The target was an RNase H type-1 domain-containing protein from Acereae.

Target sequence: MVRRAFRSTKSSVNGCRRKRVVQANCDIAIDKVNGKIGFGIIIRNCKRELMASCSQQVLANFSLKSAKFTAVCKSIIFSCDCGLILCSFEVDDANIVRWIANGDLRESDNGSVLEDIDSLVAKLGGVSFCHTNRVANRVAKGLANFALKCDDNTFWMEEVSSCVSDTVIG

Starting binder: MRLEILEKMFLQFARKYGLSEEELKEIEKSFKEMIEAQRKGRKIRPLFKKLVEKMAKQLREKGQIEAAKFLERYEENFPD

Modelled complex:
């Protein structure tokens, strides 16, 4: 856990203390030539079993930082839509985690996205954010890359799926 | 919560594991009931639990034991 003990975070998922706590990973892929951003989100339970995942494409030219915050926002929304609301959100960028944890909205171009994240967190309760390494986030990156190739949002819920080939995940 | 997203995911799952068109219609009906309950501010977990129990039974009858177990684990994570 990279976040200092701020009072706004009431629970930590440093172990699976409740069976309903899930872990979400998100990442982005940018195609600057075609003005596309792919978002990949995967949710696993405390045993690392796949619960749900999605790929989403947006036609936009966000900054890298803004795209990463948008990915976090989309992962919270997706977790809520799946009914998997007791969630630890893992991000492979420690600065993003730090900005969310500190609530630093003052002068950033990303202020409105941070406000959106704060609003979603306040509604849900029991969510937390932590840093993860790039290897642990590999599946989310793969889903983001897949999203660049498909203009429809695609959703999955499965522990074993032939619809999402190992080449997309792996 | 957008229950129509969850419905799409459940129907996709059900089709993959061989539930019949009649069984798919039952899933759609259950989601319609949950959407209505949500609009009225009622808890949807009891309806979701009934759906999962029914689907798990149907899947086991078709020999899809691991798929049934997956749905039961999913339900354990569903909010009250």
């Amino acid at each position: 856990m990279v976040r200092r003990a701020f009072r706004s975070t009431k629970s930590s998922v440093n172990g699976c203390r409740r069976k309903r706590v899930v872990q979400a990973n998100c990442d982005i892929a940018i195609d600057k030539v075609n003005g596309k951003i792919g978002f990949g989100i995967i949710i696993r339970n405390c045993k690392r079993e796949l619960m749900a995942s999605c790929s989403q494409q947006v036609l936009a030219n966000f900054s890298l930082k803004s795209a990463k915050f948008t990915a976090v926002c989309k992962s919270i929304i997706f977790s809520c839509d799946c009914g998997l609301i007791l969630c630890s959100f893992e991000v492979d960028d420690a600065n993003i985690v730090r900005w969310i944890a500190n609530g630093d909205l003052r002068e950033s171009d990303n202020g409105s996205v941070l406000e959106d994240i704060d609003s979603l967190v306040a509604k849900l309760g029991g969510v937390s954010f932590c840093h993860t390494n790039r290897v642990a986030n590999r599946v989310a990156k793969g889903l983001a890359n897949f999203a660049l190739k498909c203009d429809d949002n695609t959703f999955w819920m499965e522990e074993v799926s032939s619809c999402v080939s190992d080449t997309v995940i792996g | 919560m957008r229950l129509e997203i969850l419905e799409k995911m459940f129907l996709q799952f059900a089709r993959k594991y061989g539930l019949s068109e009649e069984e798919l219609k039952e899933i759609e009906k259950s989601f319609k009931e949950m959407i209505e309950a949500q609009r009225k501010g009622r808890k949807i977990r009891p309806l979701f639990k009934k759906l999962v129990e029914k689907m798990a039974k149907q899947l086991r009858e078709k020999g899809q034991i691991e798929a049934a177990k997956f749905l039961e684990r999913y339900e354990e994570n569903f909010p009250d």

Nothing was measured in a lab; all structures and outcomes were computed predictions.

## Round 1: D80T

The binder was changed by D80T, with no net effect on predicted binding. Its loop residue Asp80 had formed a salt bridge with target Arg20, which the neutral threonine only grazed. The salt bridge therefore seemed dispensable, and the starting design remained the running best.

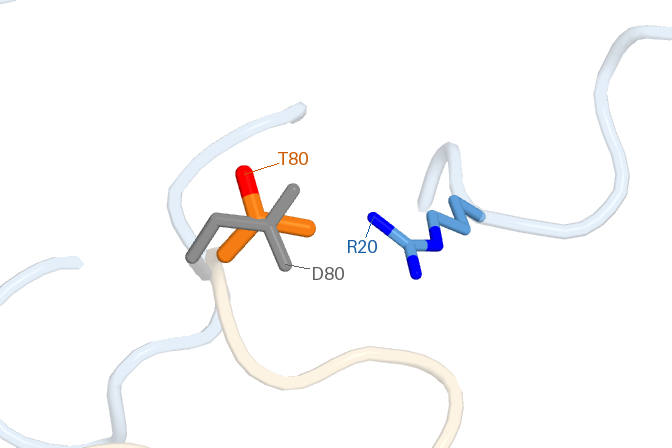
D80T near target Arg20, with the old side chain in gray, the new one in orange and the target in blue. The close-ups each come from a single predicted structure, whose polar contacts are dashed; the text counts only contacts that most of the models share.

## Round 2: R45Q

Versus the running best, the R45Q variant was predicted to be an equally good binder. Arg45, in binder helix 3, had placed a positive charge near target Arg20, whereas glutamine made no lasting contact. Removing the apparent repulsion brought no benefit, and the change was dropped.

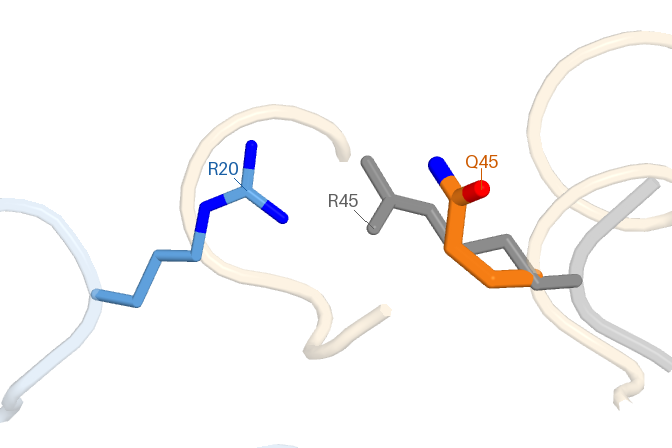
R45Q, shown with target Arg20.

## Round 3: E66K

The binder bearing E66K was predicted to engage the target more tightly than the running best did. Glu66, in binder helix 4, had made no consistent contact, and the lysine only brushed target Glu158. So light a contact explained little, though a positive charge may have suited the acidic patch of target Glu158 and Glu159. E66K was carried forward.

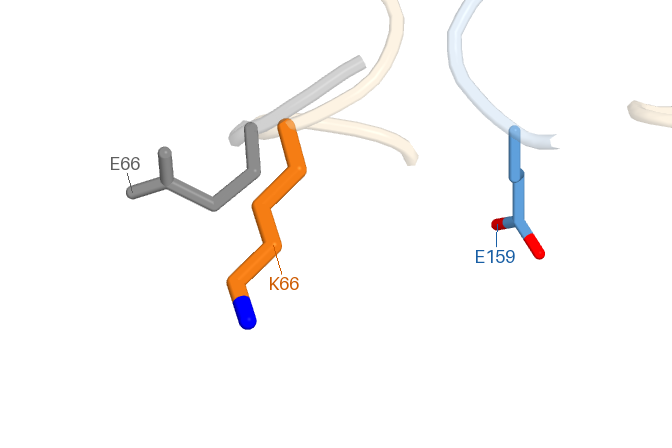
E66K, shown with target Glu159.

## Round 4: I5Y

Once I5Y was made, the modelled interaction was preserved as in the running best. Ile5, in binder helix 1, had rested against target Asp81 and Phe155. The larger tyrosine kept Asp81 and traded Phe155 for target Phe78, while binder Met1 and Arg2 lost some contact with Asp81. Gains and losses may have cancelled, and Ile5 stayed.

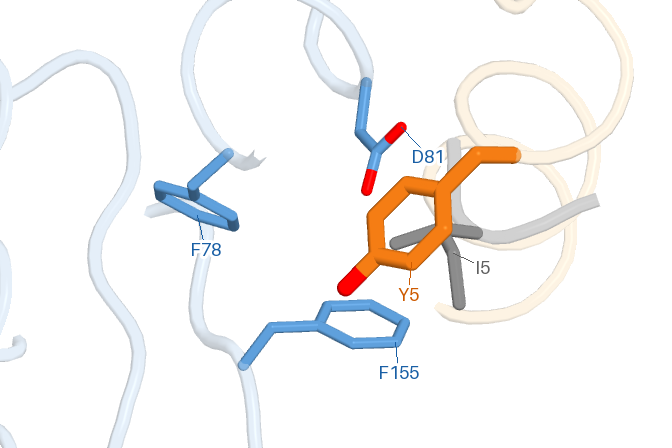
I5Y with target Phe78, Asp81 and Phe155.

## Round 5: F78I

Predicted binding after F78I was unchanged. The binder's loop residue Phe78 had lain against target Gly83, and isoleucine did the same, suggesting that this contact did not require an aromatic ring. The change was not kept.

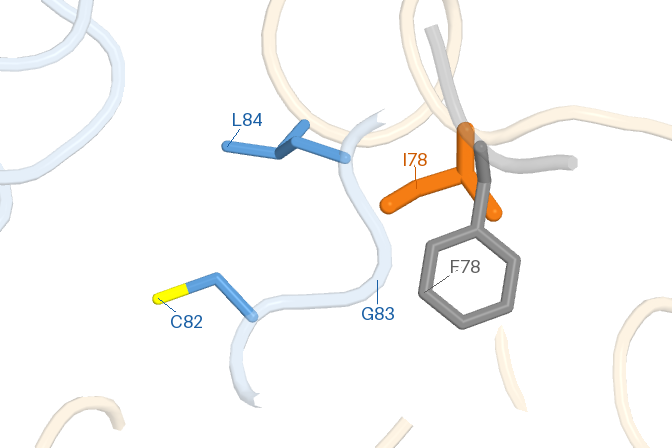
F78I with target Cys82, Gly83 and Leu84.

## Round 6: L6M

The binder was changed by L6M, and no net effect on binding was computed. In binder helix 1, leucine and methionine both pressed against target Cys82. Either hydrophobic side chain apparently served, and Leu6 stayed.

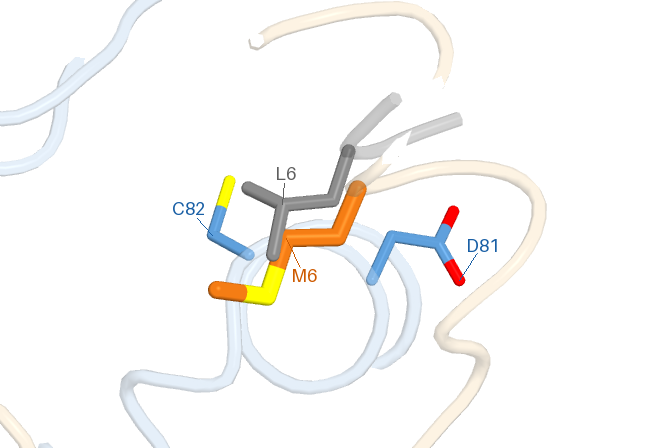
L6M with target Asp81 and Cys82.

## Round 7: F70E

Versus the running best, the F70E variant was expected to bind about equally well. Phe70, in binder helix 4, had covered target Met51, Met157 and Glu158. Glutamate kept only Glu158, bringing like charges together. Elsewhere, binder Lys16 gained a salt bridge to Glu158, binder Tyr17 settled against that same residue, and binder Leu71 reached Met157. These gains may have offset the losses. Phe70 was retained.

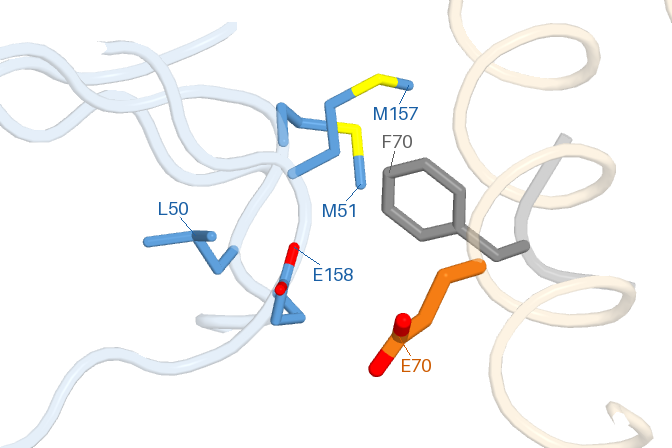
F70E with target Leu50, Met51, Met157 and Glu158.

## Round 8: R2K

The binder bearing R2K was predicted to engage the target less tightly than the running best did. Arg2, in the binder's opening loop, had held target Asp81 through packing, a salt bridge and a hydrogen bond from its own backbone. Lysine kept only the packing. Positive charge alone seemed insufficient, perhaps because arginine's broad guanidinium group paired better with the carboxylate. The change was discarded.

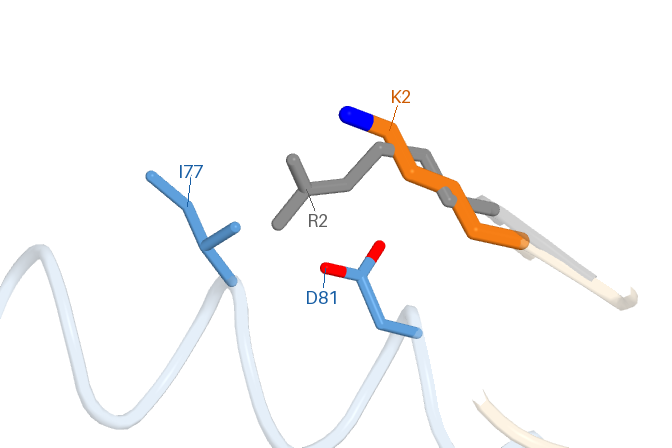
R2K with target Ile77 and Asp81.

## Round 9: R45K

Once R45K was made, the predicted interaction held at the level of the running best. Lysine, like arginine, left a positive charge on binder helix 3 near target Arg20. Together with R45Q, this suggested that the position mattered little, and Arg45 stayed.

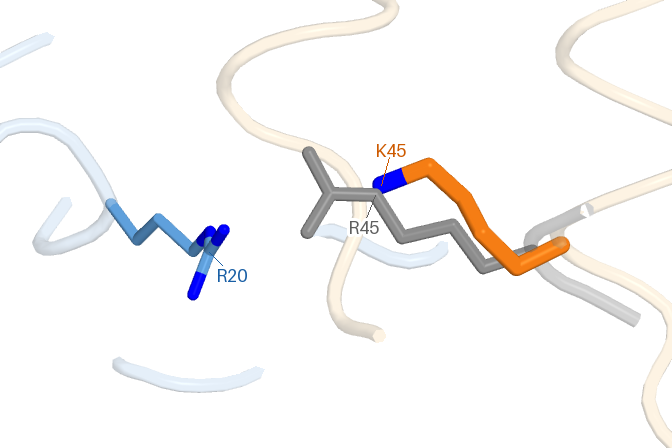
R45K, shown with target Arg20.

## Round 10: F78W

After F78W, predicted binding improved. Binder Phe78 had leaned on target Gly83 alone. Tryptophan kept that contact, lay against target Cys82 and hydrogen-bonded to its backbone. The indole NH offered a donor that both phenylalanine and isoleucine lacked, a plausible reason for the gain. Binder Lys16 also formed a salt bridge with target Glu158, and binder Pro79 shifted from target Gly83 to Leu86. F78W joined E66K in the running best.

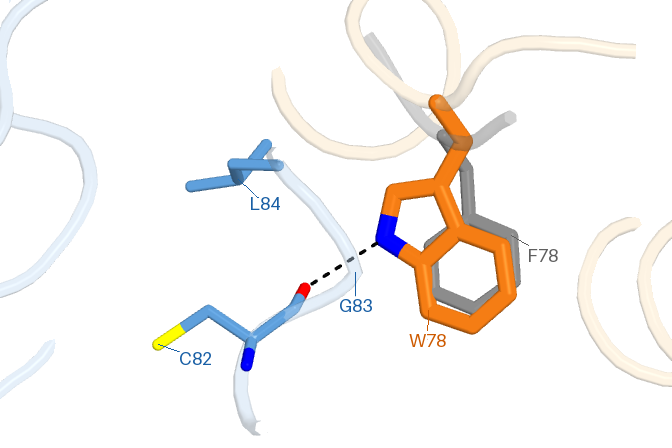
F78W with target Cys82, Gly83 and Leu84.

## Round 11: E76D

The binder was changed by E76D, with no net effect on modelled binding. Glu76, in binder helix 4, had only skimmed target Arg20, while the shorter aspartate hydrogen-bonded to it through the binder's backbone. The added bond brought no evident advantage, and Glu76 stayed.

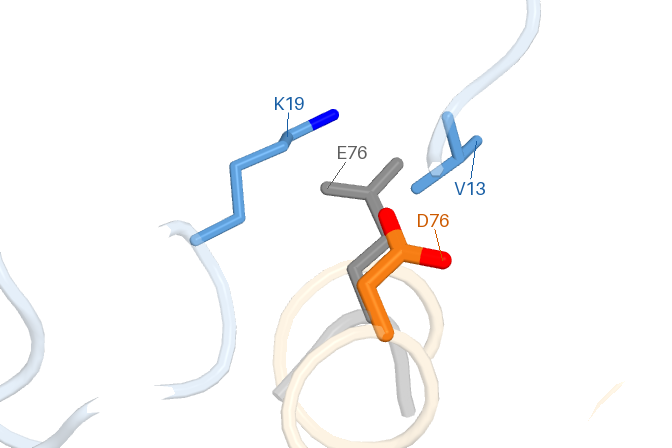
E76D with target Val13 and Lys19.

## Round 12: D80W

Versus the running best, the D80W variant was predicted to be a much weaker binder. The salt bridge from binder Asp80 to target Arg20 gave way to a glancing contact with target Ile85, and binder Asn77 lost touch with target Val22. Threonine had given up the same salt bridge harmlessly, so the likelier problem was fitting a bulky ring at the binder's tail. The change was discarded.

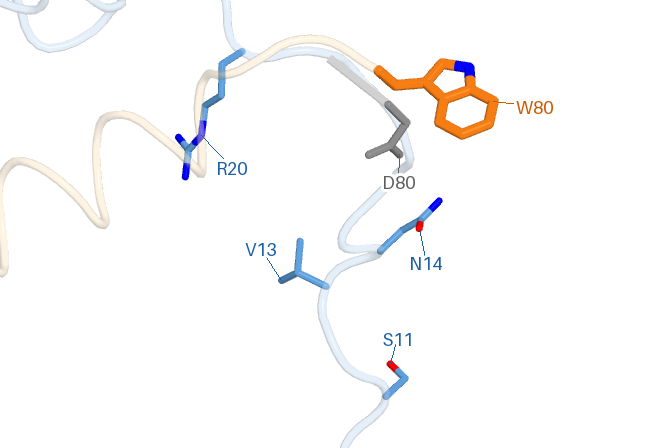
D80W with target Ser11, Val13, Asn14 and Arg20.

## Round 13: L71E

The binder bearing L71E was computed to engage the target far less tightly than the running best did. Leu71, in binder helix 4, had only lightly touched target Met157, and glutamate made no stable contact. Binder Lys16 and Tyr17, however, lost their salt bridge and hydrogen bond to target Glu158. A charge in place of leucine may have disturbed the binder's own packing and displaced helix 1. Leu71 stayed.

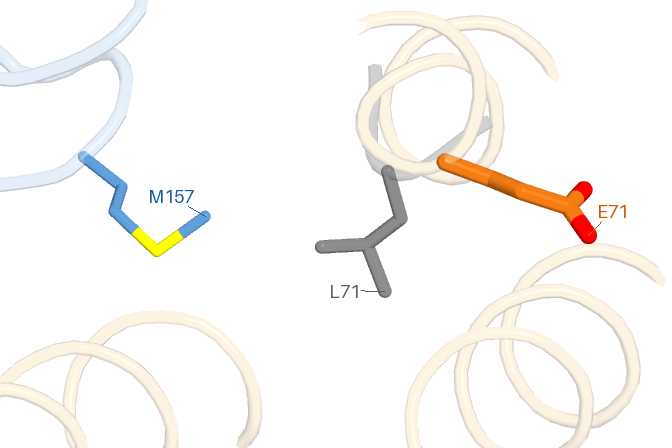
L71E, shown with target Met157.

## Round 14: F70M

Once F70M was made, the predicted interaction was severely undermined. Methionine kept binder Phe70's contact with target Glu158 but lost target Met51 and Met157. Glutamate had lost those too without penalty, so the missing packing was not a full explanation. F70E had been tried before F78W, however, and had gained a salt bridge between binder Lys16 and target Glu158. That bridge was now already present, perhaps leaving less room for compensation. Phe70 was retained.

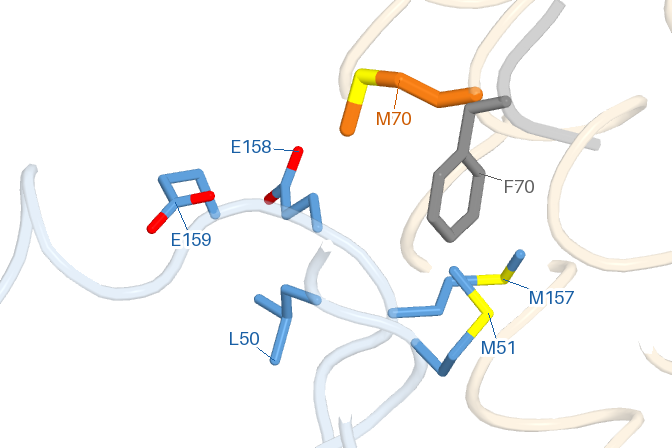
F70M with target Leu50, Met51, Met157, Glu158 and Glu159.

## Round 15: R2G

Predicted binding after R2G was reduced. Glycine in the binder's opening loop barely reached target Cys80 and Asp81, giving up arginine's salt bridge and backbone hydrogen bond to Asp81. Binder Met1 also lost its contact there. As with lysine, a looser hold on Asp81 was a plausible cause, although F78I had lost that salt bridge without penalty. Arg2 stayed.

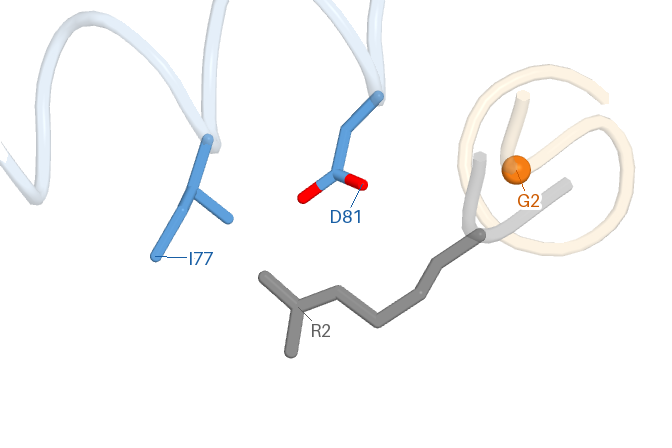
R2G with target Ile77 and Asp81.

## Round 16: N77L

The binder was changed by N77L, and an enhancement of predicted binding followed. Asn77, in binder helix 4, had sat against target Arg20 and Val22. Leucine kept both and added target Asn45, Met51 and Leu84, while binder Pro79 lost target Leu86. A nonpolar side chain probably suited this largely hydrophobic patch better than an amide did. N77L was carried forward.

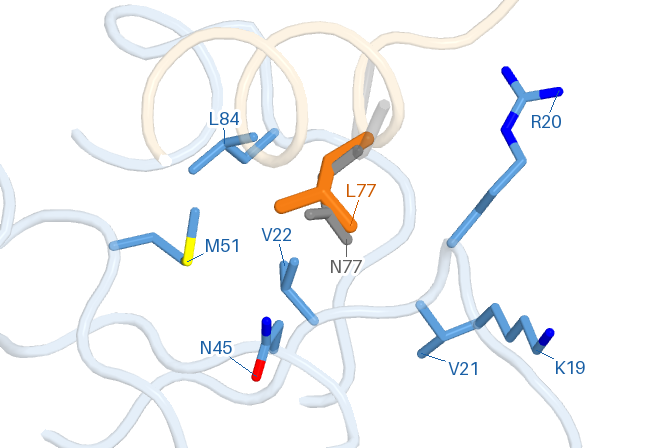
N77L with target Arg20, Val22, Asn45, Met51 and Leu84 among the residues drawn.

## Final design

The overall best design carried E66K, F78W and N77L. It was predicted to bind far better than the starting binder, and its interface was modelled with confidence.

Final binder: MRLEILEKMFLQFARKYGLSEEELKEIEKSFKEMIEAQRKGRKIRPLFKKLVEKMAKQLREKGQIKAAKFLERYEELWPD

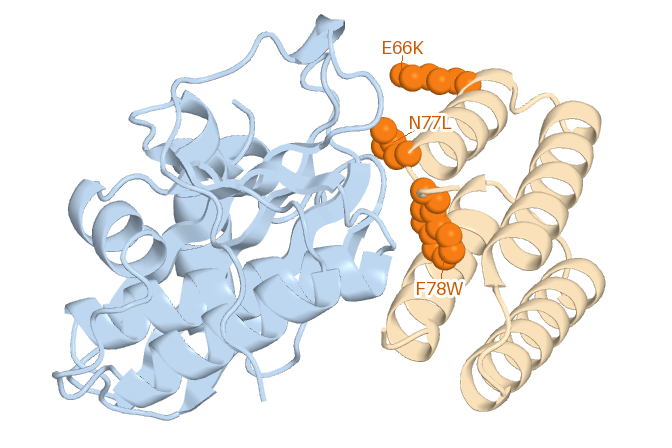
The whole final complex, with the target in pale blue, the binder in pale orange and the side chains changed by E66K, N77L and F78W as orange spheres.

## What the predictions favored

The predictions favored hydrophobic cover over target Met51, Cys82, Leu84, Phe155 and Met157. Binder helix 1 supplied Ile5, Leu6, Met9, Phe10 and Phe13, and helix 4 supplied Phe70, Tyr74 and Leu77. Leucine was preferred to asparagine at binder position 77. At position 78 the preference was for tryptophan, which, like Tyr74, combined aromatic packing with a hydrogen bond to the backbone of target Cys82.

Around that core, the favored design set basic side chains near the target's acids: arginine specifically at binder position 2 for Asp81, and lysine at 66 near Glu158. Binder Lys16 paired with target Glu158 and Glu159, and binder Arg73 with target Glu49, though neither was varied. The changes tried at binder positions 5, 6, 45 and 76 made little difference.

The predictions argued against lysine or glycine at binder position 2, tryptophan at 80, methionine at 70 even though glutamate had been tolerated there, and an acidic replacement for Leu71 despite its scant contact with the target.